Fitting a nanobody to a Paenibacillus N-acetyltransferase

This site on an N-acetyltransferase from Paenibacillus mixes oily methionines, valines and tyrosine rings with acidic side chains and a lysine. A binder has to cover the nonpolar surface without leaving those charges buried and unpaired.

The target sequence: MNIRLMEERDQDSMIELWLRGSEQAHHFIPMEYWSSKQSEMKNVYLPMSESYVLEIDGHIRGFISIVGSYLAALFIDPEYQSQGYGRKLLDHIKSRQERLELKVYKANEQAVQFYSRHGFKVQQEMLDPDTRQPEYLMEWTKSK

The starting nanobody: EVQLVESGGGLVQAGGSLRLSCVASGITLSNRWLAWYRQPPGNERDWVATIVGDKTLDADSVKGRFTVSRDNAKNTLYLQMNSLEPEDTATYYCWDIQLNIWGQGTLVTVSS

Structure prediction before any mutation:
């Protein structure tokens, strides 16, 4: 298991993982929505982000992306979940940040519980205008 | 209450320049992930440029002609638009990606 900075060659694998992860975690949103965002993911979100990949046996099995203090994405290959890899990626970012902010769909109960367990607190509930799904804005601040 | 208000749009000849402003109230823009989008008449919104900290990224269609910047003292996001073309005609919006808050937009019309 190796955590390293994203390289350009990783982008296609990361987008495939993001799509599979979204299919699993966001079943309440049509997959057509996520497929329609692939170009923006590749051309805007990933280039603007600082991303780290989790690599196992030469294959990308997870990644985390931040933009400033905003945690834009955290995905683990569905087959590799529940093995602490999400926590390892998150801890890697926390060592570099004083504060993190993210949005998570309310209906994604597993992700809400994961972030709560790892020190994030719900600050606000809002509606995603694109999907019309409720979201939580959650925040983590480093303790002294 | 958080608000974003765009200004600086108007009618300009092809080849001309405009600077758009987006003034924020209720939030400090420093260190936030912000963007400019535009909506051409009868079309969907298209990404134009984005900024976080000192890092910027521009759409290919505006690369080398448009510059996004931020003045933290004035709590204002800017879009400097040079070498304007009729295809740049659109309503321009600023967007706070993290809070998913949009301004009302400012119309830019580029005549040939």
């Amino acid at each position: 298991m190796n955590i390293r900075l994203m390289e350009e060659r990783d982008q296609d694998s990361m987008i495939e993982l993001w799509l599979r992860g979204s299919e699993q975690a966001h079943h309440f949103i049509p997959m057509e929505y996520w497929s329609s965002k692939q170009s923006e993911m590749k051309n805007v979100y990933l280039p603007m982000s600082e991303s780290y990949v989790l690599e196992i046996d030469g294959h990308i099995r997870g990644f985390i992306s931040i933009v400033g203090s905003y945690l834009a994405a955290l995905f683990i290959d569905p087959e590799y979940q529940s093995q602490g890899y999400g926590r390892k990626l998150l801890d890697h970012i926390k060592s570099r940040q004083e504060r993190l902010e993210l949005k998570v769909y309310k209906a994604n109960e597993q992700a809400v519980q994961f972030y709560s367990r790892h020190g994030f607190k719900v600050q606000q509930e809002m509606l995603d205008p694109d999907t019309r799904q409720p979201e939580y804005l959650m925040e983590w601040t480093k303790s002294k | 209450e958080v608000q974003l208000v765009e200004s600086g749009g108007g009618l300009v000849q092809a080849g001309g320049s405009l600077r758009l402003s987006c003034v924020a109230s209720g939030i400090t823009l420093s260190n936030r992930w912000l963007a400019w989008y535009r909506q051409p008449p009868g079309n969907e919104r298209d990404w134009v440029a984005t900024i976080v900290g000192d890092k910027t990224l521009d759409a290919d269609s505006v690369k080398g002609r448009f510059t996004v910047s931020r003045d933290n003292a004035k709590n204002t996001l800017y879009l400097q638009m040079n070498s304007l073309e009729p295809e740049d005609t659109a309503t321009y919006y600023c967007w706070d990606i993290q809070l998913n808050i949009w301004g009302q937009g400012t119309l830019v019309t580029v005549s040939s």

Every structure and binding effect described here is computed rather than measured. Numbering is sequential along each chain, with no antibody scheme. Each step mutates the nanobody that is the running best, initially the starting design.

What do T50I and Q98V do? The binder's Thr50 rests against target Met48, and its Gln98 against target Tyr70.

Prediction: The pair ranks lower. Both contacts survive and Val98 reaches target Glu101 and Lys103, but binder Tyr37 loses its hydrogen bond to target Glu40, which may outweigh the additions.

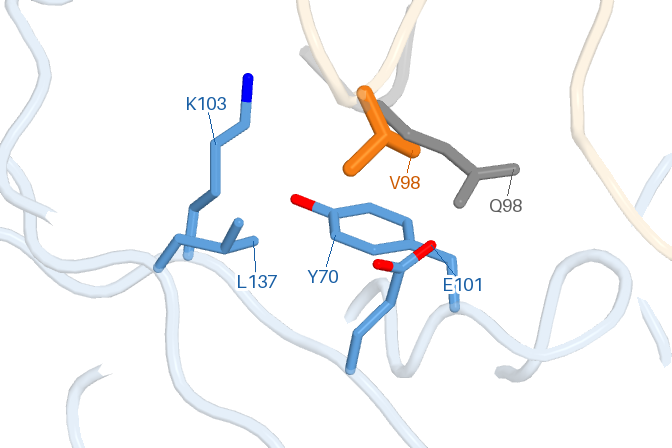
Q98V, with the old side chain gray, the new one orange, and target Tyr70, Glu101 and Lys103 blue. Here and below, any dashes link polar atoms that lie close in one sampled model; a bond that most other predictions lack is treated as absent in the text.

How about R32N, W33M, V52R and K55Y? Trp33 in CDR1 sits among target Tyr45, Met48, Val67 and Tyr70. Val52 and Lys55 in CDR2 also cover Met48, while Arg32 grazes target Glu101.

Prediction: Predicted affinity decreases sharply, and no reliable binding orientation emerges. Losing a ring and putting a charge against nonpolar surface could both contribute.

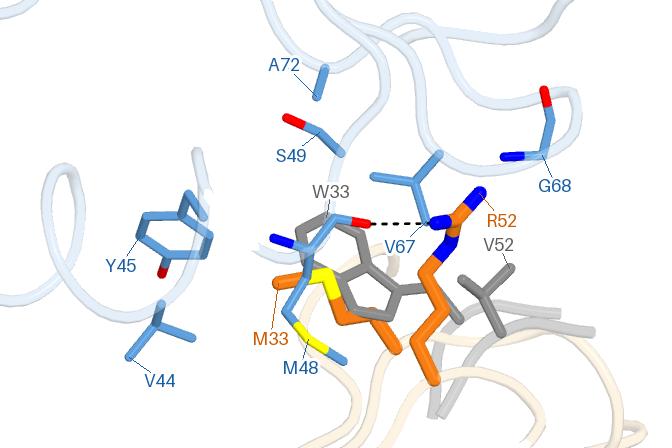
W33M and V52R beside target Tyr45, Met48 and Val67.

What follows from R32N, T50V, I97Q and N100Y? Arg32 and Ile97 skim target Glu101 and Lys103 respectively, Thr50 meets target Met48, and Asn100 lies on target Pro129.

Prediction: The set is computed to be unfavorable. Tyr100 hydrogen-bonds to target Lys103 and Glu135, yet binder Trp33 leaves target Tyr70 and binder Tyr37 releases target Glu40. New CDR3 contacts may come at the expense of the fit elsewhere.

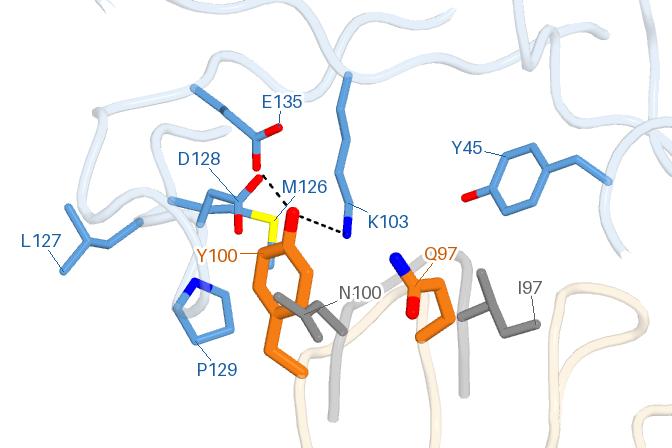
N100Y and I97Q with target Lys103, Pro129 and Glu135.

What if CDR2 takes T50I, I51L, V52F and L57V? All four original residues touch target Met48, Ile51 only faintly. Val52 also meets target Val67, and Leu57 target Val44 and Pro47.

Prediction: This is a large predicted loss, with no dependable complex. The replacements are all hydrophobic, so the trouble may lie in their shapes.

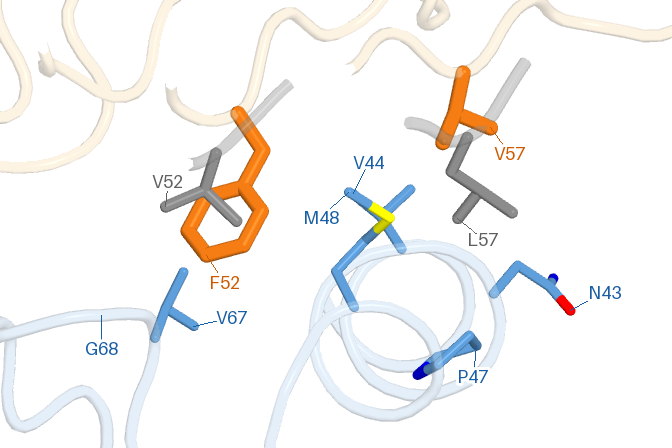
V52F and L57V near target Val44, Pro47, Met48 and Val67.

How do K55E and N100G fare? Lys55 hydrogen-bonds to the target backbone at Pro47 and Met48, and Asn100 contacts target Pro129.

Prediction: They are predicted to diminish binding greatly, and the nanobody's placement becomes uncertain. Plausibly, glutamate cannot replace lysine as a hydrogen-bond donor, and glycine loosens CDR3.

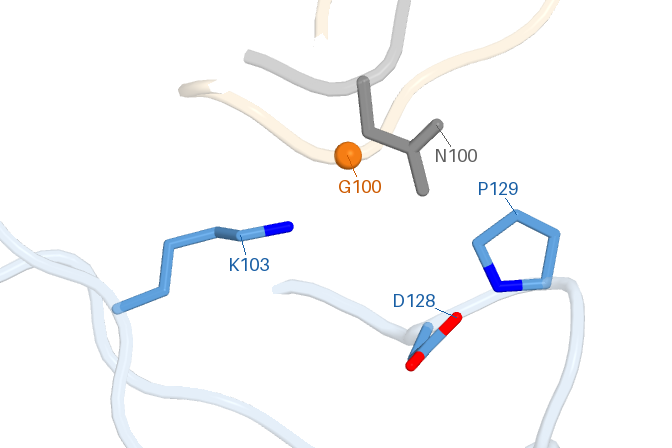
N100G beside target Lys103, Asp128 and Pro129.

What about T56G and L99Y? Thr56 only brushes target Met48, as Leu99 does target Met126 and Leu137.

Prediction: The variant ranks lower. Both new residues remain marginal to the interface, so the contacts offer no clear reason.

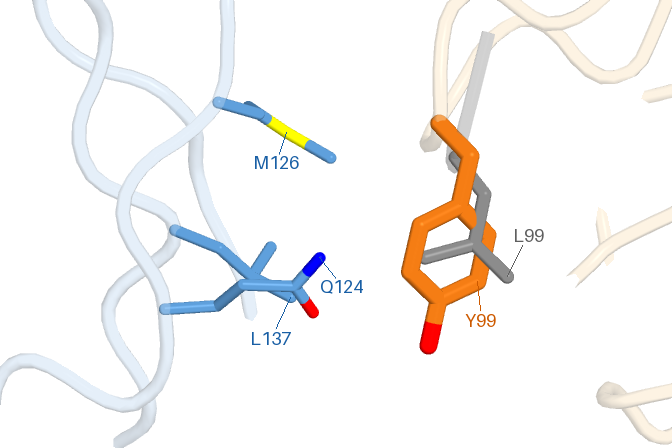
L99Y with target Gln124, Met126 and Leu137.

What does I97L do alone? Ile97 makes only glancing contact with target Lys103.

Prediction: It is computed to be strongly unfavorable. Leu97 settles against target Tyr45 and Tyr70, while binder Trp33 trades Tyr70 for target Val44. Moving one methyl branch appears to crowd the tryptophan out of position.

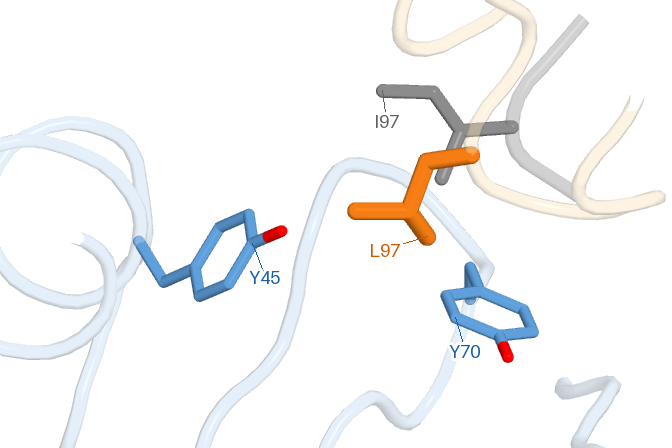
I97L beside target Tyr45 and Tyr70.

What happens with V52H and L57N? Val52 leans on target Met48 and Val67, and Leu57 spans target Val44, Pro47 and Met48.

Prediction: Predicted affinity increases, and this becomes the running best. His52 keeps the Val67 contact, while Asn57 only skims target Asn43, Pro47 and Met48. Reduced packing does not explain a gain, though polar residues may suit a partly exposed edge.

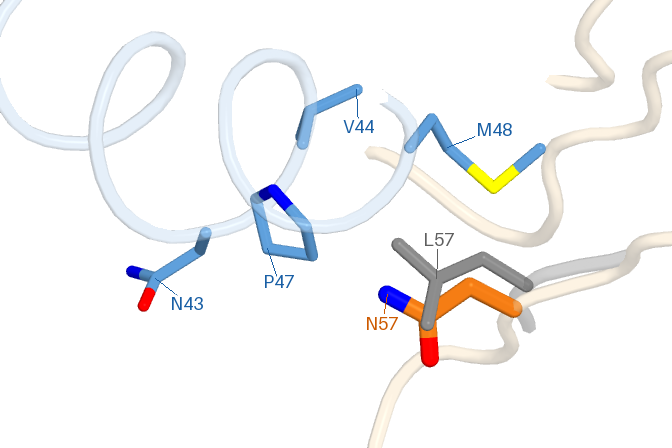
L57N with target Asn43, Val44, Pro47 and Met48.

Where do W33V, T50D, L99F and N100H lead? Trp33 and Thr50 share target Met48. In the running best, Leu99 contacts target Met126, and Asn100 hydrogen-bonds to target Asp128 and Asp130.

Prediction: The design ranks far lower and finds no convincing position on the target. Shrinking the ring, placing an acid by Met48 and disturbing the hydrogen bonds are all possible causes.

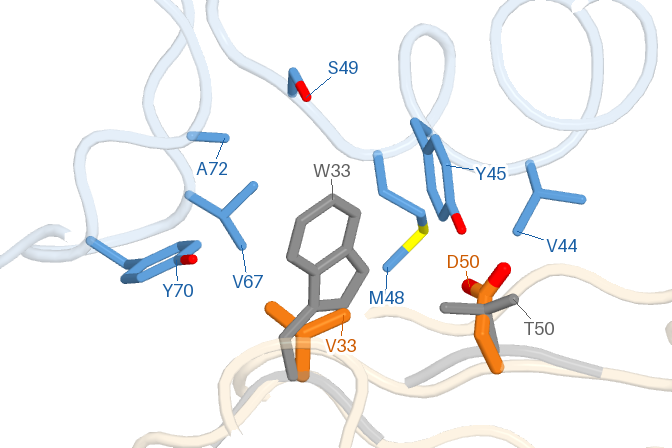
W33V and T50D, laid onto the earlier design's pose, near target Tyr45, Met48 and Tyr70.

What is the effect of Q98L and L99K? Gln98 lies against target Tyr70 and hydrogen-bonds to target Glu101, while Leu99 touches target Met126.

Prediction: A large predicted loss follows. Leu98 retains Tyr70 and a backbone bond to target Lys103, but cannot bond to Glu101. Lys99 has no lasting partner, and binder Asn100 loses its bond to target Asp128. A weakened polar network is a likely factor.

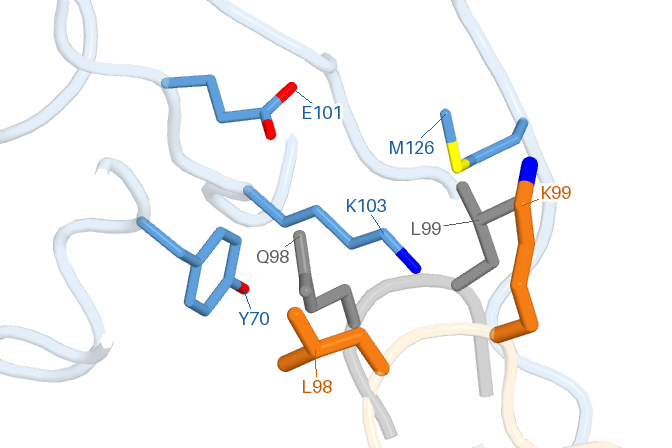
Q98L and L99K with target Tyr70, Glu101, Lys103 and Met126.

How does the binder respond to N57R, I97L, L99D and N100F? Asn57 and Ile97 lightly touch the target helix, Leu99 meets target Met126, and Asn100 bonds to target Asp128 and Asp130.

Prediction: Predicted affinity decreases steeply, leaving no trustworthy structure. I97L is unfavorable alone in the starting design, and phenylalanine cannot supply asparagine's hydrogen bonds, but the blame cannot be apportioned.

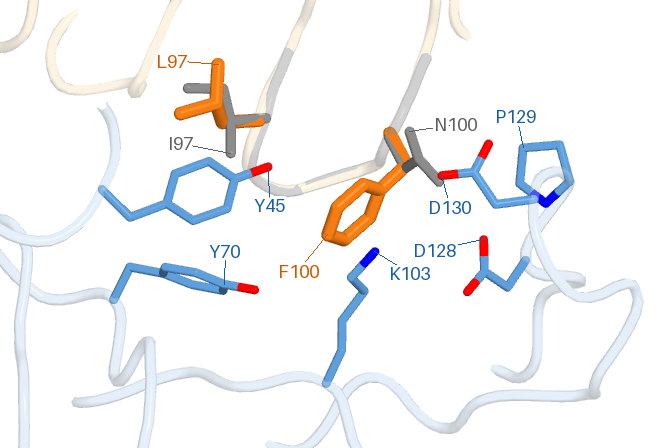
N100F and I97L, laid onto the earlier design's pose, near target Tyr45, Asp128 and Asp130.

What comes of R32K and I51V? Arg32 is just within reach of target Glu101, and Ile51 of target Met48.

Prediction: The pair is computed to be highly unfavorable. Lys32 makes no persistent contact, Val51 still grazes Met48, and binder Leu99 leaves target Met126. These small shifts hardly explain so large an effect.

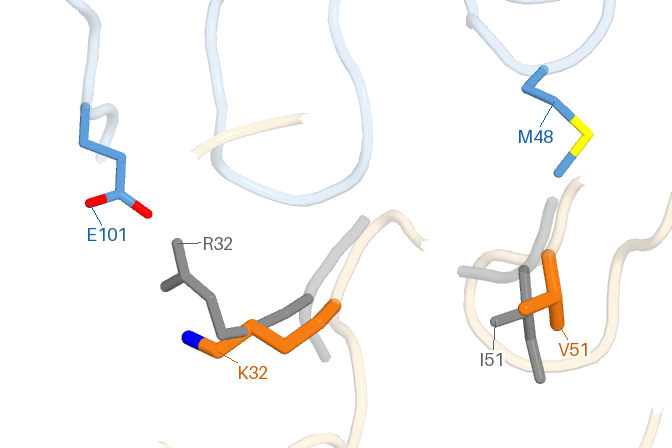
I51V and R32K with target Met48 and Glu101.

What does W33F do on its own? Trp33 occupies the patch formed by target Tyr45, Met48, Val67 and Tyr70.

Prediction: It is predicted to boost binding and joins the running best. Phe33 keeps those partners and adds target Val44. Binder Ile97 gains packing against Tyr45 and a backbone hydrogen bond to target Lys103, although some other CDR3 contacts lapse. The smaller ring may let the surfaces seat more closely.

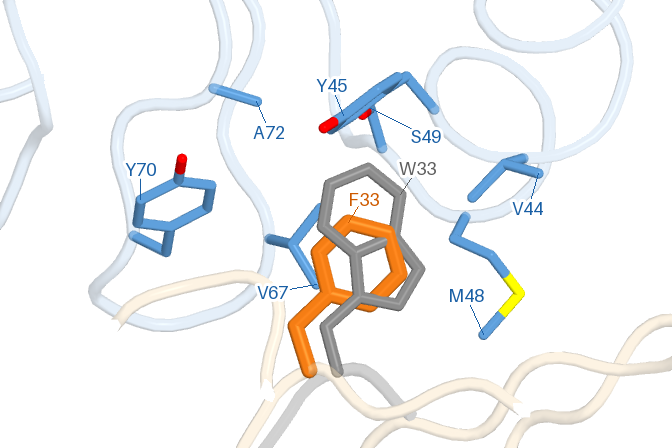
W33F among target Val44, Tyr45, Met48, Val67 and Tyr70.

And F33I? Phe33 lies against that same patch, including target Val44.

Prediction: This ranks far lower, without a reliable bound arrangement. Isoleucine is also hydrophobic, which suggests that the patch calls for a flat aromatic face.

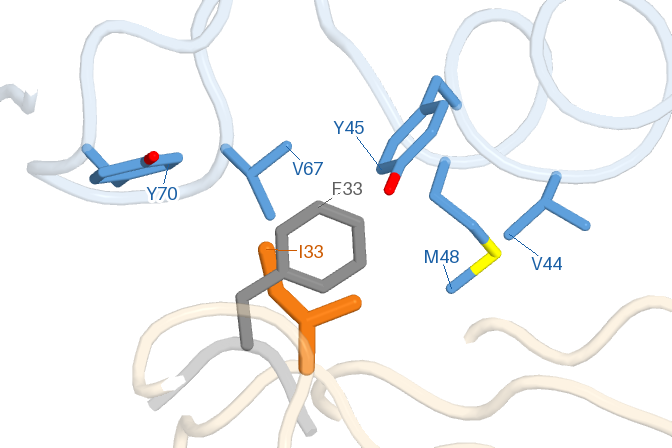
F33I beside target Tyr45, Met48 and Tyr70.

What do N31D, I51M, G53L and D54E bring? Ile51 brushes target Met48, and the other three have no consistent target contact.

Prediction: The set is computed to be favorable and becomes the running best. Met51 still only brushes Met48, and the rest stay clear. The contacts give no explanation, though loop shape or overall charge might matter.

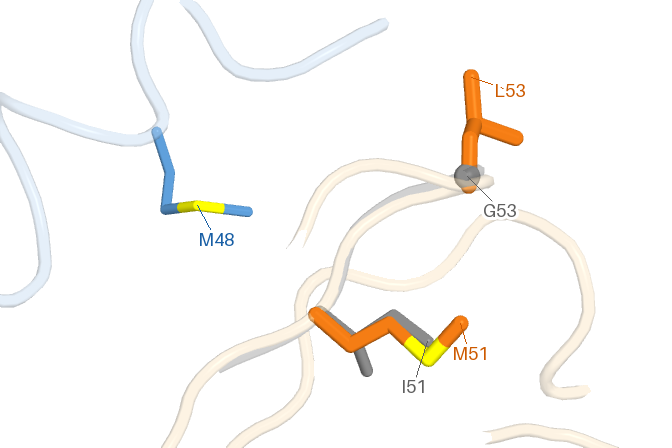
I51M and G53L with target Met48.

How do F33K and N57L play out? Phe33 covers the nonpolar patch, and Asn57 now hydrogen-bonds to the backbone of target Asn43.

Prediction: They are predicted to diminish binding severely, and no credible complex forms. Lysine would probably bury a charge, and leucine's side chain cannot make the hydrogen bond.

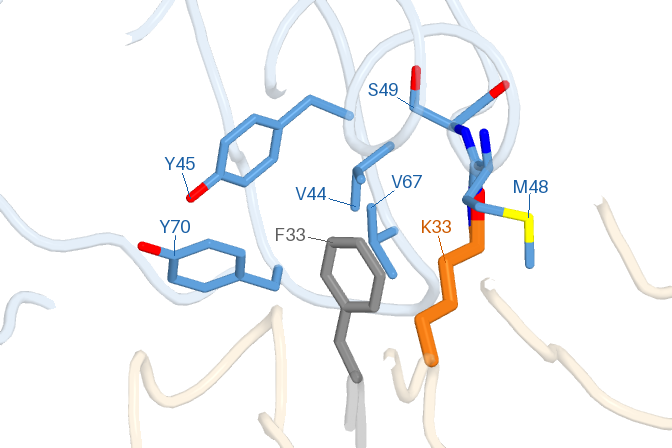
F33K among target Val44, Tyr45, Met48 and Tyr70.

The best design overall carries N31D, W33F, I51M, V52H, G53L, D54E and L57N. It ranks far higher than the start, and its interface is predicted with confidence.

Its sequence: EVQLVESGGGLVQAGGSLRLSCVASGITLSDRFLAWYRQPPGNERDWVATMHLEKTNDADSVKGRFTVSRDNAKNTLYLQMNSLEPEDTATYYCWDIQLNIWGQGTLVTVSS

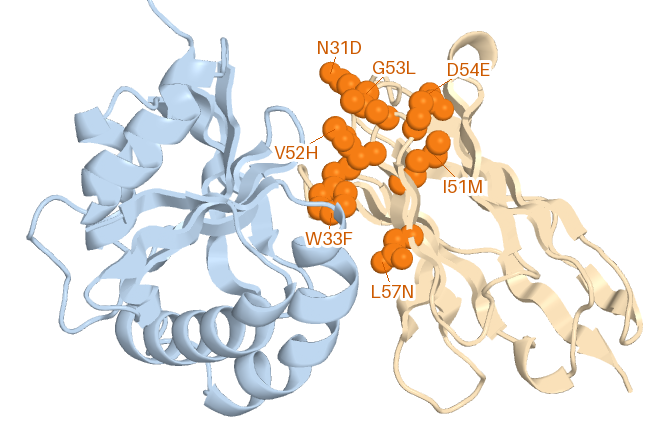
The final complex, with the target pale blue, the binder pale orange and the mutated side chains as orange spheres.

The predictions favor an aromatic ring at binder position 33, preferably phenylalanine, against target Val44, Tyr45, Met48, Val67 and Tyr70. The binder's Trp47, Thr50, His52 and Ile97 complete that packing, with isoleucine preferred to leucine at 97.

Around this core, the favored design uses polar side chains. Binder Tyr37 bonds to target Glu40, and binder Lys55 and Asn57 to the target backbone. Binder Arg32 and Gln98 pair with target Glu101, and binder Asn100 with target Asp128 and Glu135. None of these is mutated alone, so their individual worth is uncertain.

The predictions argue against giving up the ring at 33, adding charge against the nonpolar patch, or trading CDR3's hydrogen-bonding side chains for oily ones. Extra contacts seem to help little when they displace those already in place.